The target was a ricin B lectin domain-containing protein from an unclassified Streptomyces, and the sequence used may represent a single domain of it.

Target sequence: MNRIARTAIWASALSLAGLAATAGQAQAVTGFQIQNKATGLCLAGTVDSPGHAAQIYEAPCGSSNTQRWANTKSNFVMTAGGLVSLCMSADSYGGVFTAGCGASSTWGQDWKVDSLNGSYTNFYNENKGCYLQVIGGEAACTPGWTGDSKQFRVYWG

Starting binder, a 68-residue miniprotein: DEEIRMYLLHKALRNKIEKLVAENIGITFNAVFDALVKVAGGKMSKKEIRKFLKDLKADYGIDIKDNQ

This is the structural model for those sequences.
Amino acid sequence: MNRIARTAIWASALSLAGLAATAGQAQAVTGFQIQNKATGLCLAGTVDSPGHAAQIYEAPCGSSNTQRWANTKSNFVMTAGGLVSLCMSADSYGGVFTAGCGASSTWGQDWKVDSLNGSYTNFYNENKGCYLQVIGGEAACTPGWTGDSKQFRVYWG
Amino acid sequence: DEEIRMYLLHKALRNKIEKLVAENIGITFNAVFDALVKVAGGKMSKKEIRKFLKDLKADYGIDIKDNQ
């Protein structure tokens, strides 16, 4: 089964009709992971908290669609939202969360990343002037740029 | 590290807001503010704490009632 066939099945019905018998046939996983250098864990979001900012945390890199992202211009969109585009977002106090893309002018959803080729690099929030980091198992955005906890890579796992 | 300490302070305040709102339907701004002053332990001025609470209420749509 090739990636094009899986993508087509995912877009239509989230089902596999291929030759492989695999668990999770109702859902095709598309997008890349964002892995932290210091912890080796992947950023994951939450999709089911209407009325709340959906905390981004880290988890073992695996097959869950909540840790899959797509890059659209300056945005990083969590692909598990289905009908709702959920962007990686920062507030003014270091909080990093998923929220509707373009839903608020006060949220920082514009990220600058030097490379998406699998090299470790900073994720800089252009709106808030801070760098993505992991603190205590959660995503955060803080002013300093140095250290392994501030280094992330796009990972196709 | 100072940036980590400030992040953790703001997170402690955020966690307190979430707990108070979840446990107290109809909680007022001043009730939450007074609790945050205690959690901050002098590390933020009252003016800074009031701005923090206003900002989070607005940005996250937190169910905190206007003052009496």
């Amino acid at each position: 089964m090739n990636r094009i066939a899986r993508t087509a099945i995912w877009a239509s019905a989230l089902s596999l009709a291929g030759l492989a018998a695999t668990a999770g046939q109702a859902q095709a996983v598309t997008g890349f992971q964002i892995q932290n250098k210091a912890t080796g864990l992947c950023l994951a979001g939450t999709v089911d908290s209407p009325g709340h900012a959906a905390q981004i945390y880290e988890a073992p890199c695996g097959s869950s669609n909540t840790q899959r992202w797509a890059n659209t211009k300056s945005n990083f969109v969590m692909t598990a939202g289905g009908l709702v585009s959920l962007c990686m977002s920062a507030d003014s106090y270091g909080g990093v969360f998923t929220a509707g893309c373009g839903a608020s002018s006060t949220w920082g959803q514009d990220w600058k990343v030097d490379s998406l080729n699998g090299s470790y690099t900073n994720f800089y929030n252009e709106n808030k002037g801070c760098y993505l980091q992991v603190i205590g198992g959660e995503a955060a955005c803080t002013p300093g740029w140095t250290g392994d906890s501030k280094q992330f890579r796009v990972y196709w796992g | 590290d100072e940036e980590i300490r400030m992040y953790l302070l703001h997170k402690a305040l955020r966690n307190k807001i979430e707990k108070l709102v979840a446990e107290n339907i109809g909680i007022t701004f001043n009730a939450v503010f007074d609790a945050l002053v205690k959690v901050a332990g002098g590390k933020m001025s009252k003016k800074e704490i009031r701005k923090f609470l206003k900002d989070l209420k607005a940005d996250y749509g937190i169910d905190i009632k206007d003052n009496q």

The site combined strand residues of the target, including Asp91, Phe97, Ile135, Glu138 and Ala140, with loop residues such as Ser92, Tyr93, Trp107 and Lys128. The binder faced it with its first and third helices. Each round applied one or more swaps to the baseline, the best binder up to that point. All structures and outcomes reflect how a structure prediction model saw the interface, and none was measured in a laboratory.

## Round 1: Position 11

K11F replaced a lysine on the binder's first helix that formed a salt bridge with the target's Glu138. The variant ranked lower and was set aside. Phe11 rested against Glu138 but could not pair with its charge, which probably contributed to the decline. The binder also shifted, and its Glu3 lost hydrogen bonds to the target's Thr142 and Gly144.

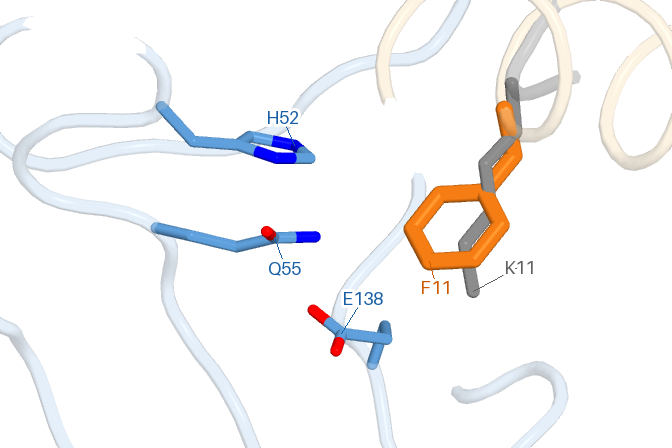
K11F near target His52, Gln55 and Glu138, with the old side chain in gray, the new one in orange and target residues in blue. Each close-up shows one of several predicted models, with close polar atoms joined by dashes; the discussion ignores those that don't recur across predictions.

## Round 2: Position 3

E3W removed a first-helix glutamate that lay against target Thr142 and Pro143, hydrogen-bonded to Thr142 and the Gly144 backbone, and paired with Lys150. This design scored below the baseline. Trp3 kept only the packing, and the binder moved, its Ile4 leaving target Ile135. The lost polar contacts may have helped to position this end of the helix.

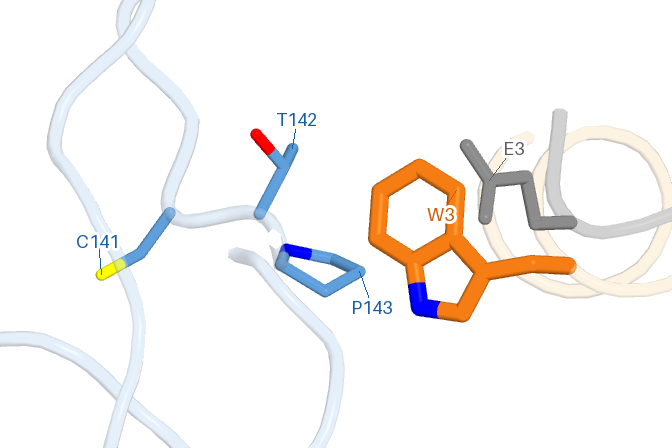
E3W beside target Cys141, Thr142 and Pro143, with the old binder superimposed on the new pose.

## Round 3: Position 55

On the third helix, D55Y altered an aspartate that packed against the target's Tyr93 and hydrogen-bonded to it. The swap was predicted to be tolerated, and the baseline stayed unchanged. In a shifted pose, Tyr55 touched target Asp91 and Tyr93, while binder Tyr7 gained a hydrogen bond to target Glu138. These additions may have offset the lost bond to Tyr93.

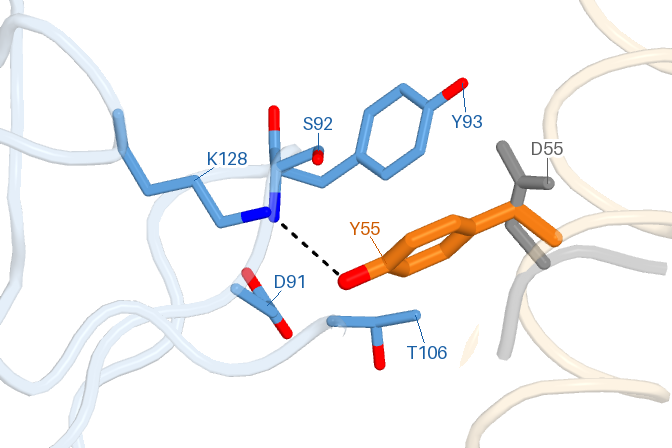
D55Y among target Asp91, Ser92, Tyr93, Thr106 and Lys128.

## Round 4: Position 56

L56I exchanged a third-helix leucine, which only grazed target Tyr93, for its isomer. The variant ranked higher and became the baseline. Ile56 packed against both Asp91 and Tyr93 of the target, suggesting that branching nearer the backbone fitted this surface better. The binder's Asp59 also came up against Asp91, despite their like charges.

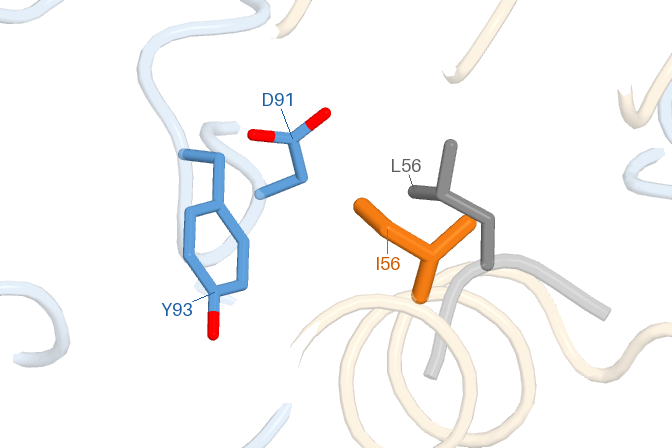
L56I next to target Asp91 and Tyr93.

## Round 5: Position 51

The third-helix lysine replaced in K51F made only glancing contact with target Tyr93. The swap was predicted to be damaging and was dropped. Phe51 engaged Tyr93 no more closely, and the backbone of binder Asp59 gained a hydrogen bond to target Trp107. These contacts did not explain the decline.

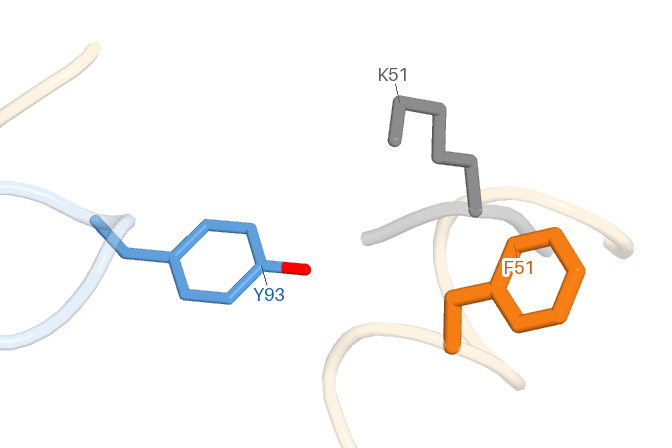
K51F with target Tyr93.

## Round 6: Position 59

D59G removed a third-helix side chain that sat against target Asp91, hydrogen-bonded to the side chain and backbone of Ser92, and formed a salt bridge with Lys128. The design ranked about level with the baseline and was not adopted. The pose changed, with the Gly59 backbone bonding to target Trp107 and binder Arg14 losing its bond to the target's Tyr93 backbone. Relief of repulsion from Asp91 may have balanced the losses.

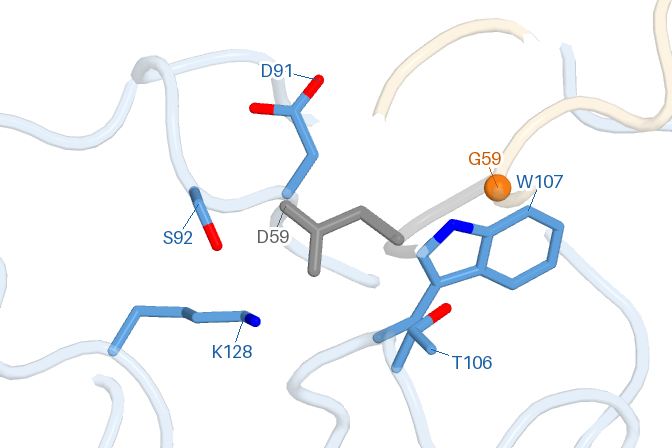
D59G among target Asp91, Ser92, Thr106, Trp107 and Lys128.

## Round 7: Position 60

Y60M replaced a third-helix tyrosine that hydrogen-bonded to target Asp91 and packed against Asp91 and Phe97. It scored below the baseline. In the repositioned binder, Met60 merely brushed the target's Ala53, Asp91 and Trp107. The position probably needed a side chain able to donate a hydrogen bond as well as cover Phe97.

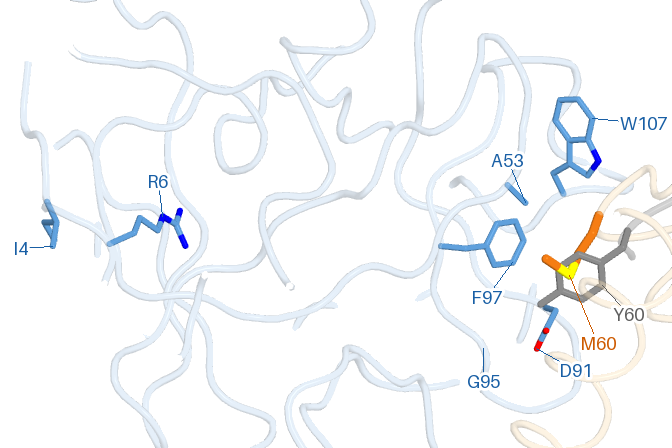
Y60M with target residues including Ala53, Asp91, Phe97 and Trp107.

## Round 8: Position 10

H10Y changed a first-helix histidine that leaned on the target's Tyr93. The ranking hardly moved, so the histidine stayed. Tyr10 preserved that packing, and the backbone of binder Asp59 gained a hydrogen bond to target Trp107. One aromatic ring apparently served about as well as the other.

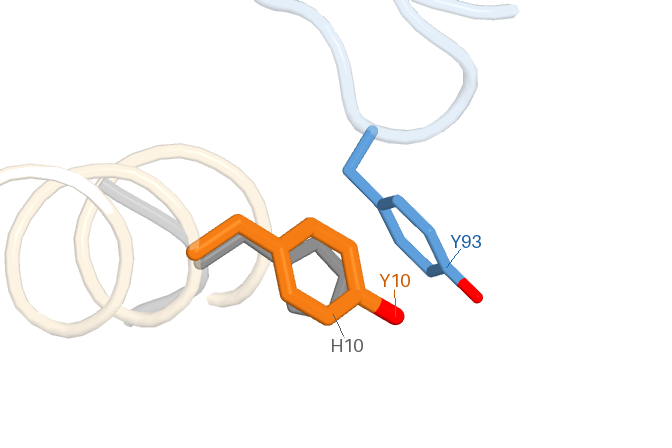
H10Y beside target Tyr93.

## Round 9: Position 10 again

H10F put phenylalanine in place of the same histidine against target Tyr93. This too was predicted to be tolerated, without displacing the baseline. Although the binder shifted, Phe10 still met Tyr93, and the backbone bond from binder Asp59 to target Trp107 reappeared. The ring's polar atoms therefore seemed dispensable.

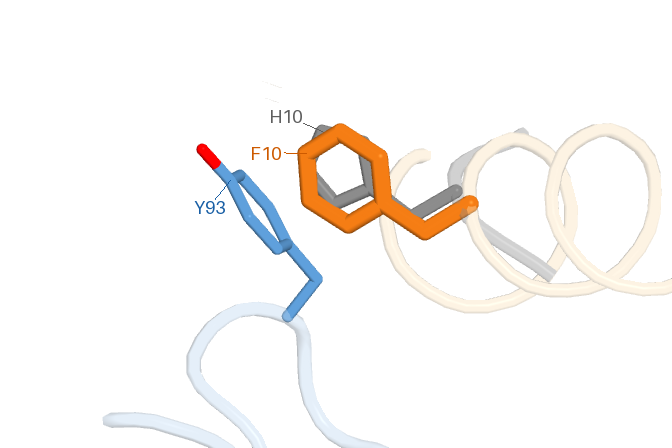
H10F beside target Tyr93.

## Round 10: Position 18

E18M replaced a first-helix glutamate in faint contact with the target's Met1, Asn2 and Arg3. The variant scored above the baseline and was carried forward. Met18 only skimmed target Gly51, so the contacts offered no clear explanation. Methionine favors helices and removed a negative charge, but any benefit from either property remained conjecture.

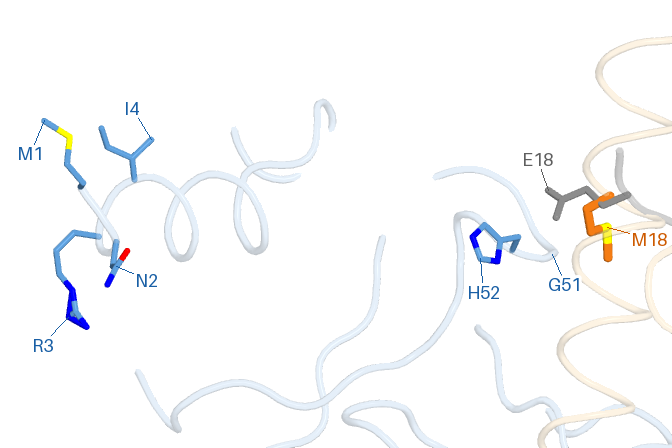
E18M with target Met1 to Ile4, Gly51 and His52.

## Round 11: Positions 4, 8 and 60

In I4L/L8Y/Y60R, the binder gave up Ile4, which packed against target Ile135, Leu8, which scarcely reached it, and Tyr60, the partner of target Asp91 and Phe97. The combination was predicted to be advantageous and became the baseline. Tyr8 took over the first-helix packing on Ile135 as Leu4 receded, and Arg60 formed a salt bridge with Asp91 while still covering Phe97. Binder Glu3 lost its packing on target Thr142 and Pro143 and its bond to Gly144. Charge pairing and the new aromatic contact were both plausible benefits, but no single swap could be credited.

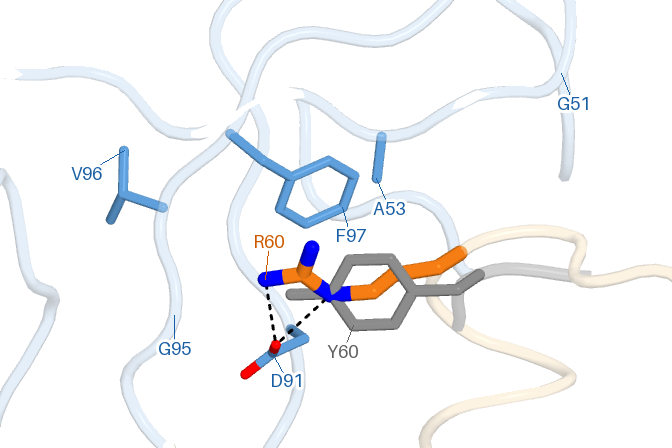
Y60R with target residues including Ala53, Asp91 and Phe97.

## Round 12: Position 61

G61A added a methyl group to a binder loop residue with no consistent target contact. The design scored about the same as the baseline, which was retained. Ala61 touched target Trp107 only lightly, presumably too little to matter.

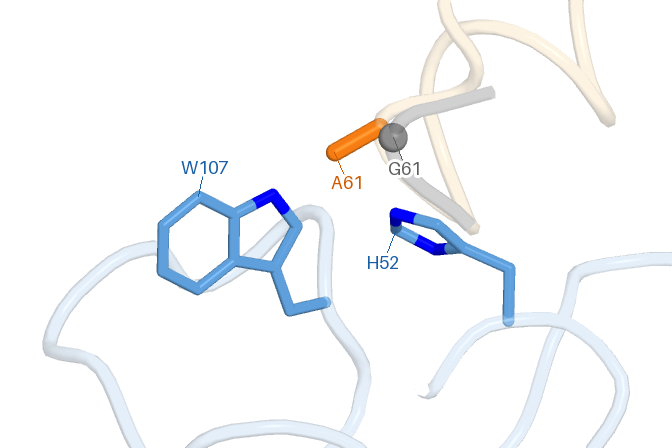
G61A with target His52 and Trp107.

## Round 13: Position 56 again

I56Y placed a large ring where the binder's isoleucine had packed against target Asp91 and Tyr93. The variant ranked far lower. Tyr56 found no stable contact, and binder Arg14 lost its salt bridge to Asp91, although Leu4 and Tyr7 gained packing on the target's Ile135 and Gly94, respectively. Tyrosine was probably too large for a space that had accepted leucine and favored isoleucine.

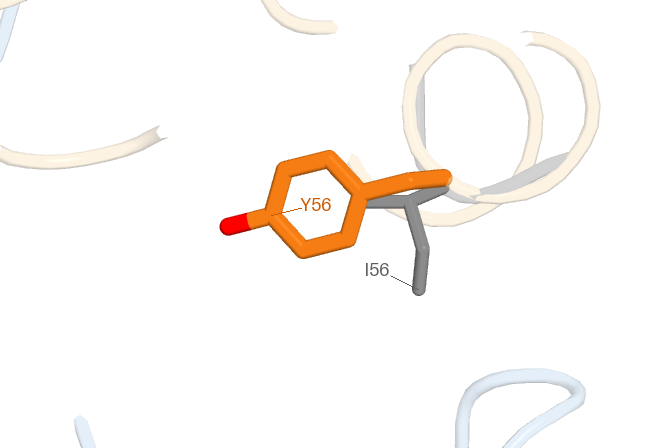
I56Y, with the old binder superimposed on the new pose.

## Round 14: Position 58

A58E lengthened a third-helix residue at the fringe of target Ser104 and Thr106. The swap was predicted to be tolerated but was not kept. Glu58 settled against Thr106, suggesting that this edge had room for a longer side chain but offered little in return.

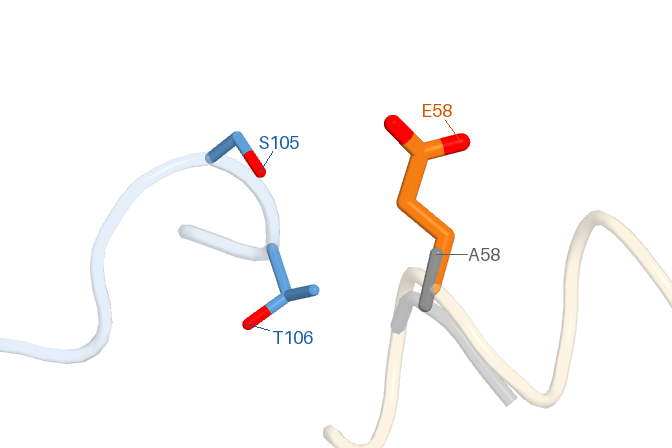
A58E near target Ser105 and Thr106.

## Round 15: Positions 7, 52 and 58

Y7D/F52E/A58G replaced the binder's Tyr7, which lay on target Ile135 and Ala140, its Phe52, which lay on target Tyr93, and the peripheral Ala58. The design scored far below the baseline. It could not be placed reliably on the target, so no new contacts could be assigned. Exchanging aromatic packing for acids near an already acidic site was a likely cause, and glycine may have loosened the third helix, but these effects were not separable.

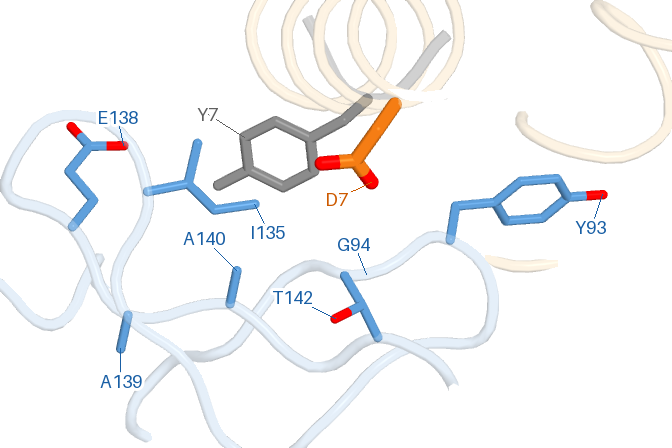
Y7D with target residues including Ile135, Glu138 and Ala140, the variant superimposed on the earlier design's pose.

## Round 16: Positions 8, 17 and 60

Y8K/I17A/R60Y altered the binder's Tyr8, seated on target Ile135, its Ile17, which had no regular target partner, and its Arg60, which engaged target Asp91 and Phe97. The variant ranked lower. Neither Lys8 nor Ala17 held a contact, while Tyr60 hydrogen-bonded to Asp91 and packed against it, Ala53 and Phe97. Binder Asp59 again approached the like-charged Asp91. Lost packing and poorer charge balance could both have contributed, although no swap was isolated.

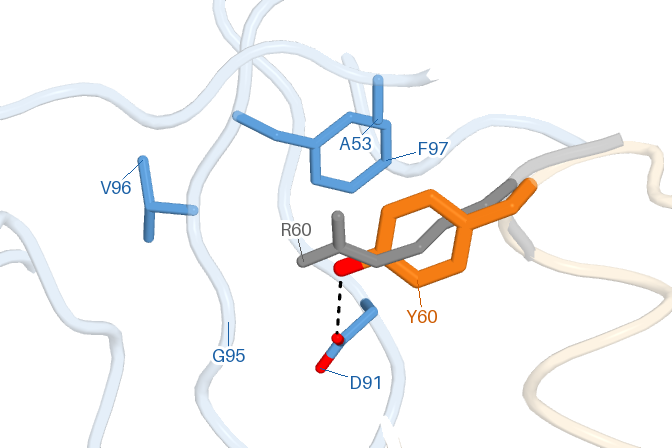
R60Y with target residues including Ala53, Asp91 and Phe97.

## Round 17: Position 59 again

D59F replaced the binder aspartate that touched target Asp91 and made polar contacts with Ser92 and Lys128. The swap was predicted to be severely damaging. Phe59 pressed against the target's Asp91, Thr106 and Trp107, while binder Ile56 lost its packing on Asp91. Because glycine had been tolerated in an earlier baseline, added bulk seemed a likelier cause than the missing polar contacts alone.

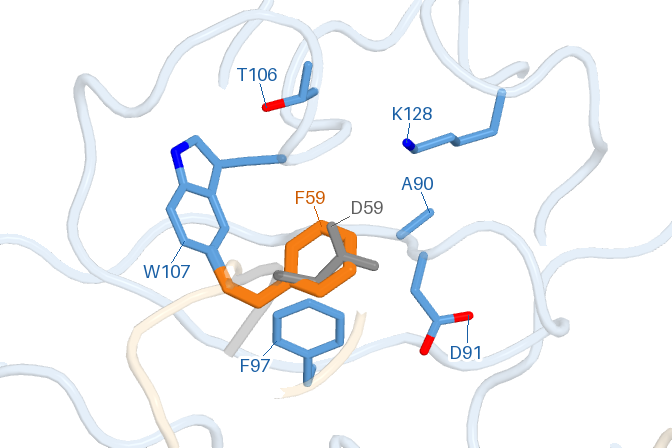
D59F with target residues including Asp91, Thr106, Trp107 and Lys128, the old binder superimposed on the new pose.

## Round 18: Positions 14, 18 and 59

R14T/M18W/D59P removed the binder's Arg14, which paired with target Asp91 and bonded to the Tyr93 backbone, its Met18, by then brushing target Ala53, and its Asp59, the partner of target Ser92 and Lys128. This design ranked far lower and was discarded. In the altered pose, Thr14 made no lasting contact, Trp18 met target Gly51, and Pro59 met target Phe97 and Trp107. Losing the arginine and placing proline in a helix were both plausible costs, though their shares were unknown.

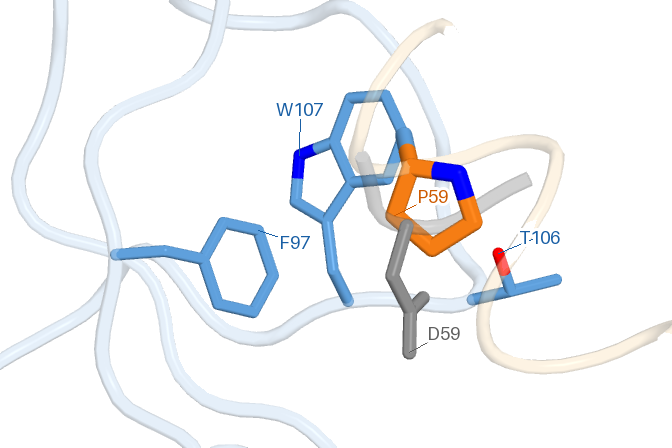
D59P beside target Phe97, Thr106 and Trp107, with the old binder superimposed on the new pose.

## The final design and the target's preferences

The best design was that of round 11, which carried I4L/L8Y/E18M/L56I/Y60R. It ranked far higher than the starting binder, and its interface was predicted with confidence.

Final sequence: DEELRMYYLHKALRNKIMKLVAENIGITFNAVFDALVKVAGGKMSKKEIRKFLKDIKADRGIDIKDNQ

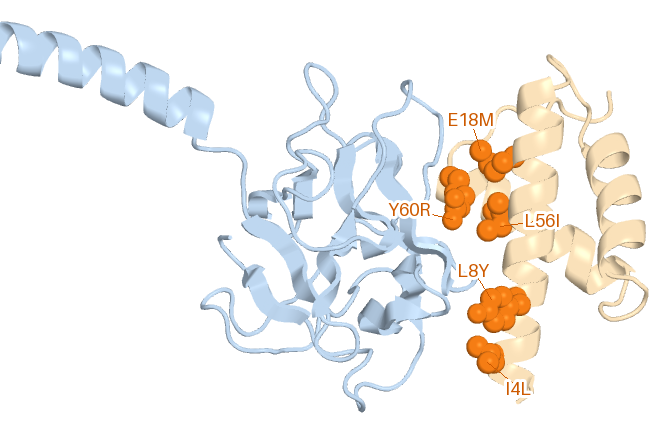
The final complex, with the target in pale blue, the binder in pale orange and side chains that differ from the start as orange spheres.

The predictions favored a binder centered on the target's Asp91 and Tyr93. Arginines at binder positions 14 and 60 paired with Asp91, the latter also covering target Phe97, and a compact, branched isoleucine fitted best of the residues tried at 56. The binder surrounded Tyr93 with Phe52, Asp55 and a ring at position 10, where histidine, tyrosine and phenylalanine served about equally. Along the first helix, the favored design set Tyr7 and Tyr8 on the hydrophobic patch around target Ile135 and kept Lys11 opposite target Glu138. Methionine was preferred to glutamate at binder position 18, for unclear reasons.

Binder positions 55, 58 and 61 accepted the single swaps tried there, and 59 accepted glycine as well as aspartate. The predictions argued against large rings at 56 and 59, and against trading polar side chains at 3, 11, 51 and 60 for hydrophobic ones. On the weaker evidence of combined swaps, they also disfavored acids at 7 and 52, the loss of Tyr8 or Arg14, and proline at 59.